Student: The site on this target looks hard to satisfy: a greasy helical groove of leucines, isoleucine and phenylalanines, rimmed by glutamates with a lysine and an arginine nearby. A binder has to bury oily side chains and still answer those charges. The target is the flagellar secretion chaperone FliS from Candidatus Caldatribacterium, and the binder is a 70-residue minibinder.
Target sequence: MNAYGAMLVRNYQENSVNTASPVRLVVLLYQGAIRALRLAGCYFQDGDSVKAHSEVLQAEKIVLELIGALNFKEGGEIARNLFQLYQFILKQCALVEAESARELIPSLVRILEGLKEAWQEIEKNGPKITGSV
Starting binder: MEELKKELKEMGFSDEAIEALFEVGDEVGAEFVEQARRFRRAGVDVENIEIILLLRAIRYKKYFELKKKQ

Predicted starting complex, target first:
């Protein structure tokens, strides 16, 4: 799990009013991006370049949705840090080709899985509180 | 479409970036304008919007070139 990503998500939720619906939508977006990247990896391995690039486009589209959902005015430094991470993911996606996919896609999936798990933890427990100091 | 290109110019996009974005196709170019509007409303700096959309335009060009060969 990416501990830095998990900390960012948790702090972001604590600074804003949270509802189960928005968190669930964010989790679904991460799941979609991960699925698209994994499919792209499979298609690159199979030599199906058209489908591989289509799945990279889909993953990028989903990350753009995540960027568009940021609130820099209320999220402050945390929103900026999430943006930097999303921008890094997009720059890495741009490098994904048949010869680089085997290395890059697993690392991108790990980052996104860490973020997804952090949001899922918030969904289970609700925004709060956790006395886990 | 010239109105959409003017909108990007007014946002602060370079002429070179605007040309590259619409070189992919007018329909995709219109999608880029809608995405730029969203990022501006979210508070993303124009420089970052330009970079993000240019990266995506490069991926689109590659996809369309490969699809043409199928």

Tutor: FliS proteins hold flagellin subunits before export. Nothing here was measured at the bench: structures and outcomes alike are computed. Each round mutates the incumbent, the best design so far, and a variant replaces it only if it is predicted to bind better.

Student: The first round takes N48S, Y63F and L66V together, all on binder helix 4. N48 rests on the target's F83 and hydrogen-bonds to its Q87; Y63 lies against V50, H53, S54 and L57; L66 covers S49 and H53. What is the expected affinity change?

Tutor: A decrease, and a large one, is predicted. The model settles on no reliable placement for the variant, so there are no new contacts to read. All three side chains become smaller, which may leave the surface less well filled, but the round cannot say which mutation matters. The starting design remains the incumbent.

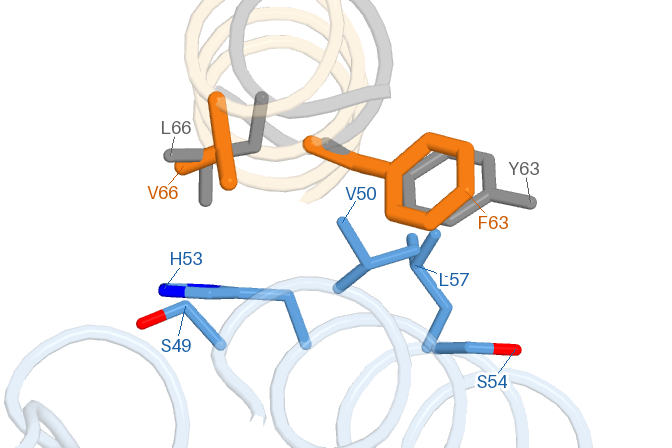
Binder mutations Y63F and L66V near target residues S49, V50, H53, S54 and L57, with the old side chains gray, the new ones orange and the target blue, laid onto the earlier design's pose. The close-ups each come from a single predicted structure, whose polar contacts are dashed; the discussion ignores those that don't recur across predictions.

Student: Next, N48D with I52L. N48 has the contacts I just gave, and I52, one helical turn along, sits against the target's F83 and L90. Kindly let me know what you would expect this pair to do to the strength of binding, if anything.

Tutor: Probably strengthen it, by a plain margin in the prediction. D48 still touches F83 but no longer bonds to Q87, while L52 now meets Q87 and L90 instead of F83. That tally does not explain the gain, and the two mutations are not separated. The incumbent now carries D48 and L52.

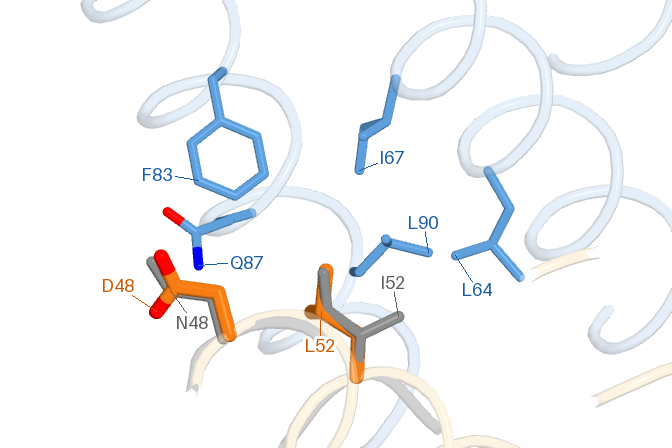
Binder mutations N48D and I52L beside target residues L64, I67, F83, Q87 and L90.

Student: Then R59M and Y60I, also on helix 4. R59 is busy: it forms salt bridges with the target's E60 and E97, hydrogen-bonds to H53 and to the backbone of C93, A94 and V96, and lies along V56 and L57. Y60 covers L57. Relative to the incumbent, would the pair be expected to raise or lower binding?

Tutor: Lower it, most likely, and by a lot. The predicted complex loses its definition, so no replacement contacts can be trusted. Methionine has no charge to offer E60 and E97, a likely part of the trouble, though Y60I changes at the same time. The incumbent stays.

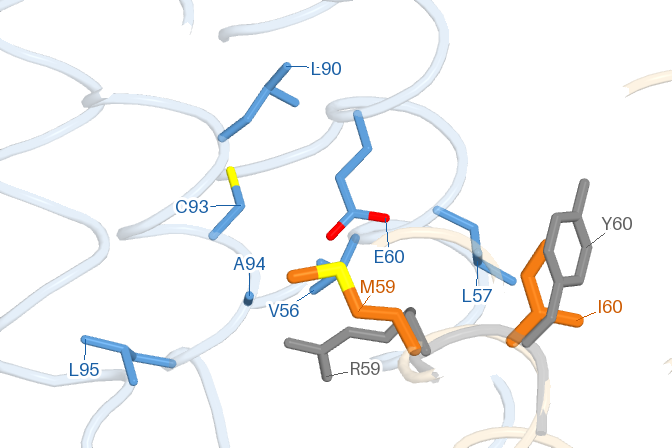
Binder mutations R59M and Y60I near target residues V56, L57, E60, L90, C93, A94 and L95, laid onto the earlier design's pose.

Student: This round pairs R38L on helix 3 with L66H on helix 4. R38 makes a salt bridge with the target's E65, and L66 still covers S49 and H53. Would these mutations likely compromise the hold of the binder on the target?

Tutor: Yes, likely compromising it severely, by the prediction. Again the modelled interface is too uncertain to list contacts. Leucine cannot pair with the charge on E65, and histidine is more polar than the leucine it replaces; either could contribute. The incumbent is unchanged.

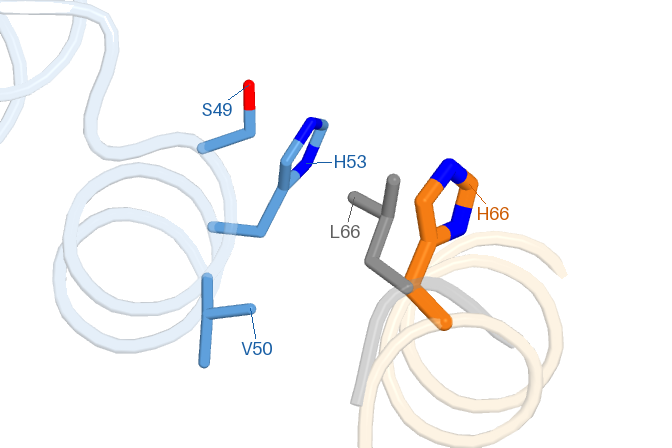
Binder mutation L66H near target residues S49, V50 and H53, laid onto the earlier design's pose.

Student: Now V44A, L66Y and Q70F. V44, in the loop before helix 4, touches the target's F72 and F83; L66 touches S49 and H53; Q70, at the tail, touches V50. What is the expected affinity change?

Tutor: A large decrease, as predicted. Here the contacts are readable. A44 keeps F83 but loses F72; Y66 keeps S49 and H53 and adds V50; F70 stays on V50. Elsewhere, R59 loses its salt bridge with the target's E97. Extra aromatic surface at the tail evidently does not make up for the losses, though no single mutation can be blamed. The incumbent holds.

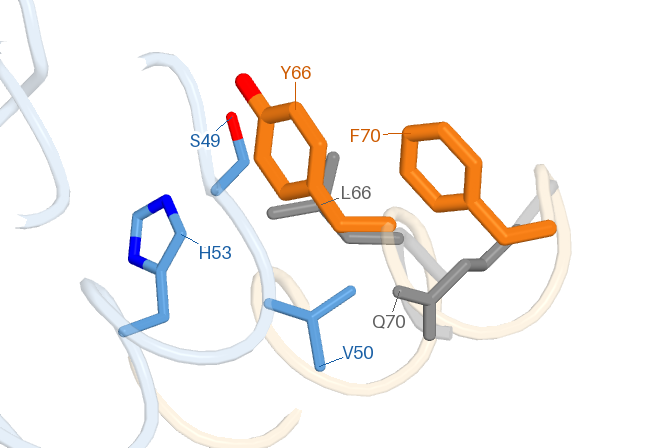
Binder mutations L66Y and Q70F beside target residues S49, V50 and H53.

Student: Q70F returns, now with R38H and G43V. R38 pairs with the target's E65, G43 in the loop only grazes F72, and Q70 rests on V50. Kindly let me know what you would expect this to do to the strength of binding, if anything.

Tutor: Probably weaken it, with a large predicted drop. The variant's placement is unresolved. Histidine is a less dependable positive charge than arginine opposite E65, and valine is bulkier than glycine in that loop; both are candidate reasons, neither isolated. The incumbent stays.

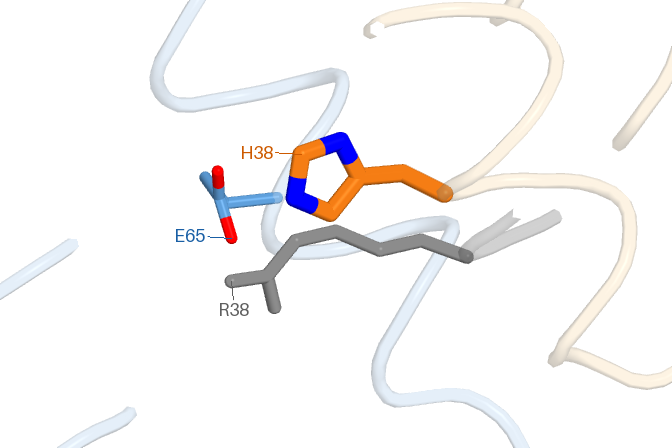
Binder mutation R38H near target residue E65, laid onto the earlier design's pose.

Student: Another triple: R38N, G43F and R59L. The old contacts are R38 with the target's E65, G43 brushing F72, and R59 with its network around H53, E60, E97 and the backbone of C93, A94 and V96. Would it be expected to raise or lower binding relative to the incumbent?

Tutor: Lower it, most likely, and strongly. No trustworthy arrangement emerges from the model. Two positive charges disappear from a surface rich in glutamates, which plausibly hurts, but the large G43F change is mixed in. The incumbent goes forward as it was.

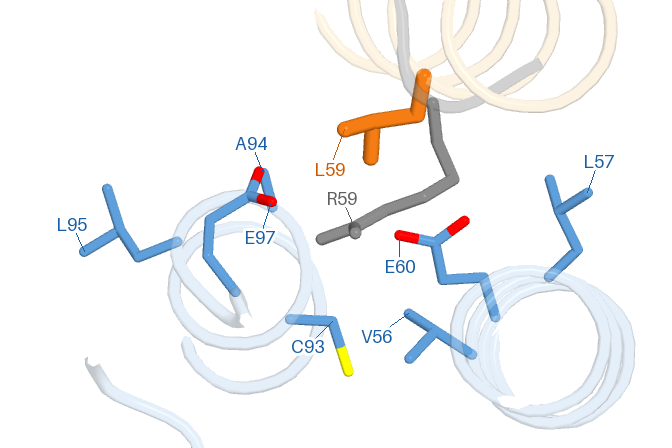
Binder mutation R59L near target residues V56, L57, E60, C93, A94, L95 and E97, laid onto the earlier design's pose.

Student: V44L comes with R56Y. V44 touches the target's F72 and F83. R56, on helix 4, has a salt bridge with E60, a hydrogen bond to the backbone of L57, and contact with L57, K61 and L64. Would this likely compromise the binder's hold?

Tutor: Unlikely; the hold would probably tighten, plainly so in the prediction. L44 adds I67 to the two phenylalanines. Y56 gives up the salt bridge but lies across L57, E60, K61 and L64. R38 also gains a hydrogen bond to the backbone of the target's L64. The likely reason is more nonpolar surface against greasy residues, with credit shared between the two. The new incumbent carries L44 and Y56.

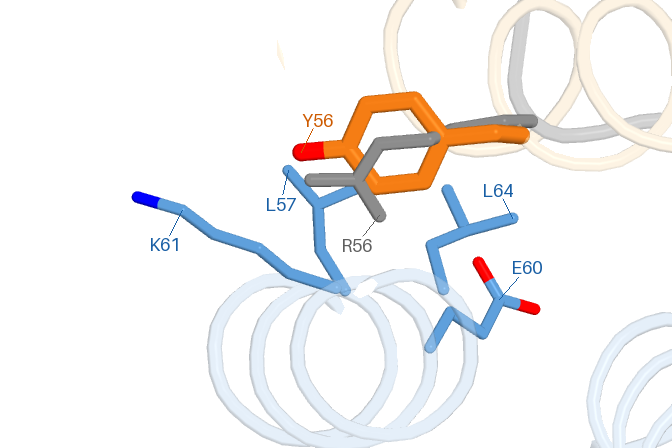
Binder mutation R56Y beside target residues L57, E60, K61 and L64.

Student: From that incumbent, R59F and K62I. R59 keeps its network, including salt bridges to the target's E60 and E97, and K62, also on helix 4, rests on H53 and pairs with E97. What is the expected affinity change?

Tutor: A decrease, again predicted to be large. The model gives no dependable pose. Both mutations remove a positive charge that faces E97, so that glutamate probably goes unanswered; which loss weighs more is unknown. The incumbent stays.

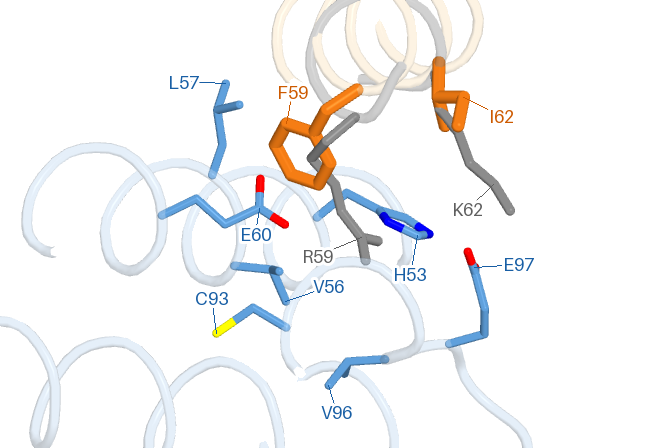
Binder mutations R59F and K62I near target residues H53, V56, L57, E60, C93, V96 and E97, laid onto the earlier design's pose.

Student: Y56E and Y60W next. Y56 spans the target's L57, E60, K61 and L64, and Y60 sits on L57. Kindly let me know what you would expect these to do to the strength of binding, if anything.

Tutor: Probably weaken it, and greatly, according to the prediction. E56 retains only L64, while W60 stays on L57. R59 loses its salt bridge with the target's E97, and Y63 loses L57. Putting a negative charge near the target's E60 is a likely cost, though Y60W is not cleared. The incumbent is kept.

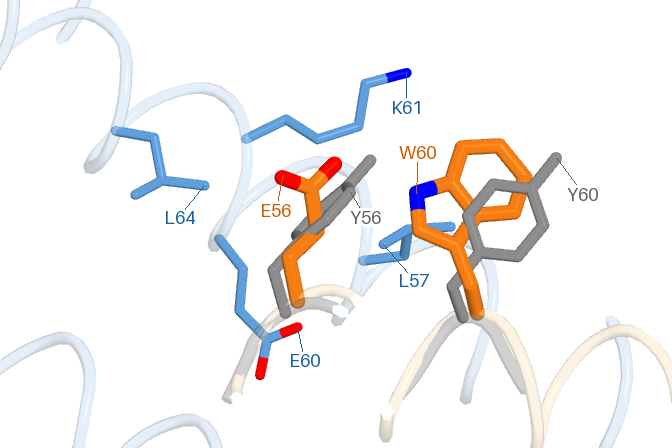
Binder mutations Y56E and Y60W beside target residues L57, E60, K61 and L64.

Student: Now F39Q and Y56F. F39, on helix 3, is buried against the target's L64, I67 and G68; Y56 has the four contacts just described. Relative to the incumbent, does this raise or lower binding?

Tutor: Lower it, most likely, by a large predicted margin. Q39 reaches only I67, whereas F56 keeps all four of Y56's contacts. L52 also loses L90, and R59 loses V56. A polar side chain in a greasy spot suggests F39Q as the main problem, but the round does not prove it. The incumbent remains.

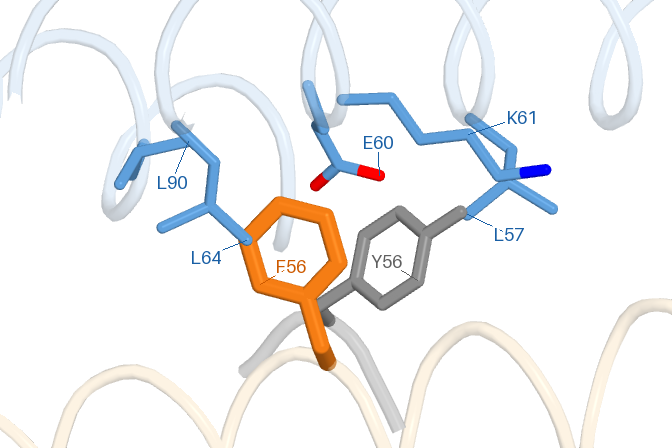
Binder mutation Y56F beside target residues L57, E60, K61, L64 and L90.

Student: Y63P with Q70A. Y63 is in the middle of helix 4's contact with the target's V50, H53, S54 and L57; Q70 touches V50. Would this pair likely compromise the hold?

Tutor: Yes, likely compromising it badly, in the model's view. The variant's position cannot be pinned down. Proline disrupts helices, and helix 4 carries much of the interface, so Y63P is a natural suspect, with Q70A untested alone. No change of incumbent.

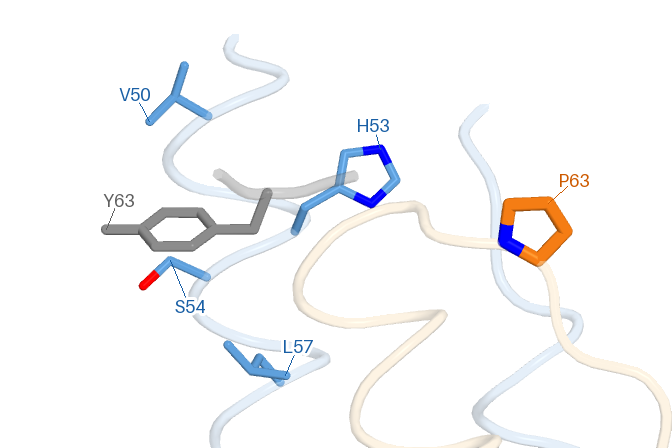
Binder mutation Y63P near target residues V50, H53, S54 and L57, laid onto the earlier design's pose.

Student: R38A and R59L. R38 now has both its salt bridge with the target's E65 and the hydrogen bond to the backbone of L64; R59 has its full network. What is the expected affinity change?

Tutor: A decrease, predicted to be large. No firm contacts can be assigned to A38 or L59. Neither new side chain can carry charge to the target's glutamates, which probably matters, but the two losses come together. The incumbent stands.

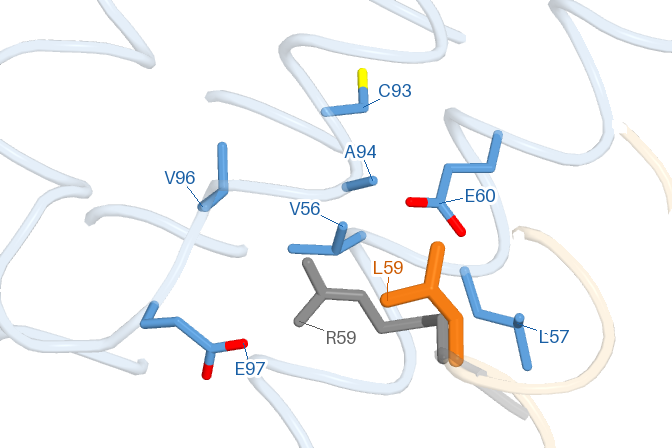
Binder mutation R59L near target residues V56, L57, E60, C93, A94, V96 and E97, laid onto the earlier design's pose.

Student: F39L and L66R. F39 covers the target's L64, I67 and G68, and L66 covers S49 and H53. Kindly let me know what you would expect them to do to the strength of binding, if anything.

Tutor: Probably weaken it, with a large predicted loss. L39 touches only I67. R66 looks productive, hydrogen-bonding to S49 and H53 and pairing with E97, yet R59 loses its own salt bridge with E97. The new charge may therefore trade one pairing for another, while leucine fills less space than phenylalanine. The incumbent is untouched.

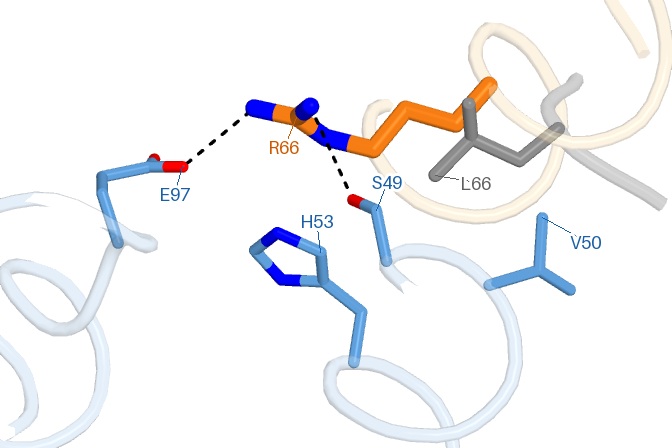
Binder mutation L66R beside target residues S49, V50, H53 and E97.

Student: A triple: F39S, R59Y and Y63L. The old residues are F39 on the target's L64, I67 and G68, R59 in its network, and Y63 on V50, H53, S54 and L57. Raise or lower binding, relative to the incumbent?

Tutor: Lower it, most likely, and heavily. The predicted pose is not reliable enough to read. The round removes a greasy ring, a positive charge and a second ring at once, so a loss is unsurprising but cannot be apportioned. The incumbent continues.

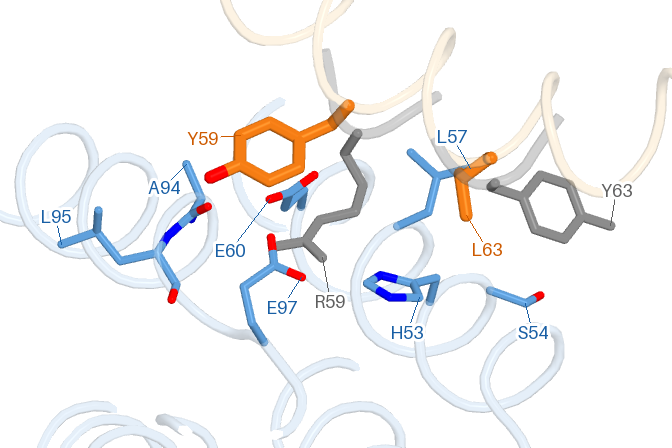
Binder mutations R59Y and Y63L near target residues H53, S54, L57, E60, A94, L95 and E97, laid onto the earlier design's pose.

Student: F39Y, Y56H and Y60F are gentler swaps, ring for ring. F39 covers the target's L64, I67 and G68; Y56 covers L57, E60, K61 and L64; Y60 covers L57. Would they likely compromise the hold?

Tutor: Yes, likely compromising it, and the predicted effect is large despite the modest chemistry. The model finds no settled arrangement. F39Y adds a polar hydroxyl at a greasy spot and Y56H brings in a smaller, more polar ring; either might contribute. The incumbent stays.

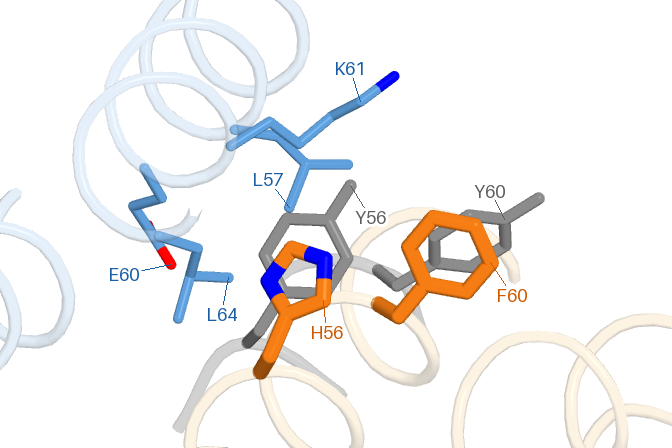
Binder mutations Y56H and Y60F near target residues L57, E60, K61 and L64, laid onto the earlier design's pose.

Student: L21M, Q35F and D48E. L21 on helix 2 and Q35 on helix 3 have no steady contact with the target in the incumbent, and D48 touches F83. What is the expected affinity change?

Tutor: An increase, a plain one by the prediction. F35 now lies against the target's L64 and E65. E48 keeps F83 and forms a salt bridge with R80. M21 still touches nothing steadily. Elsewhere, the binder's E31 pairs with K61. A longer acid reaching R80 and a new ring on L64 are both plausible sources, not separable here. The incumbent now has M21, F35 and E48.

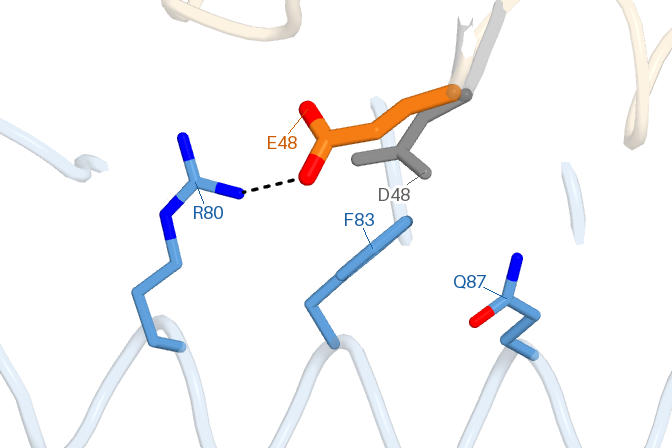
Binder mutation D48E beside target residues R80, F83 and Q87.

Student: F39S and Y56F. F39 is on the target's L64, I67 and G68, and Y56 on L57, E60, K61 and L64. Kindly let me know what you would expect this to do to the strength of binding, if anything.

Tutor: Probably weaken it, by a large predicted amount. S39 has no steady contact, while F56 again keeps all four. F35 shifts onto I67, but L52 loses L90 and L55 loses A94. A small polar residue where a greasy ring was is the likelier fault, though Y56F accompanies it again. The incumbent is retained.

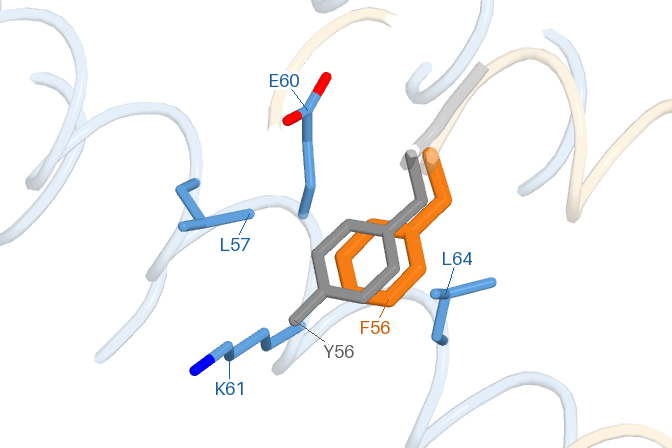
Binder mutation Y56F beside target residues L57, E60, K61 and L64.

Student: So which design finishes as the overall best?

Tutor: The one from the L21M, Q35F and D48E round, predicted to bind far better than the starting design.
Final binder: MEELKKELKEMGFSDEAIEAMFEVGDEVGAEFVEFARRFRRAGLDVEEIEILLLLYAIRYKKYFELKKKQ

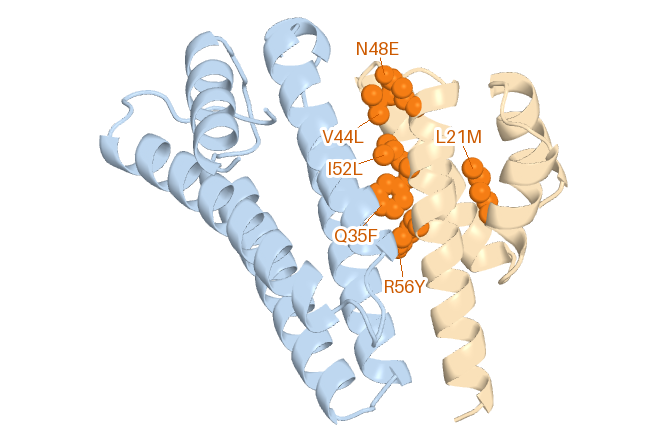
The whole final complex, with the target pale blue, the binder pale orange and the side chains that differ from the start shown as orange spheres.

Student: What, then, does this target want from a binder?

Tutor: The predictions favor greasy side chains in the groove and charges matched at its rim. On helix 3, they favor phenylalanine at 39, against the target's L64, I67 and G68; Q, L, S and Y all appear in rounds that lose heavily, always with companions. F35 adds a ring on L64. L44 and L52 suit the stretch around F72, F83 and L90.

Student: And the charges?

Tutor: Keep positive ones facing the target's glutamates: R38 for E65, R59 for E60 and E97, K62 for E97. Every round that replaces one of them is predicted to lose heavily, though none tests one alone. At 48, an acid is favored, with glutamate reaching R80.

Student: What about the rest of helix 4?

Tutor: Y56 is favored over arginine, in company with V44L. Glutamate there looks poor beside E60; phenylalanine keeps the contacts, so its losing rounds may owe more to F39. Y60, Y63 and L66 are best left alone, since every substitution tried there sits in a losing round, again never in isolation. The predictions advise against proline inside helix 4, polar residues at 39, lost positive charges near E60, E65 and E97, and bulk at G43, the last with the most doubt.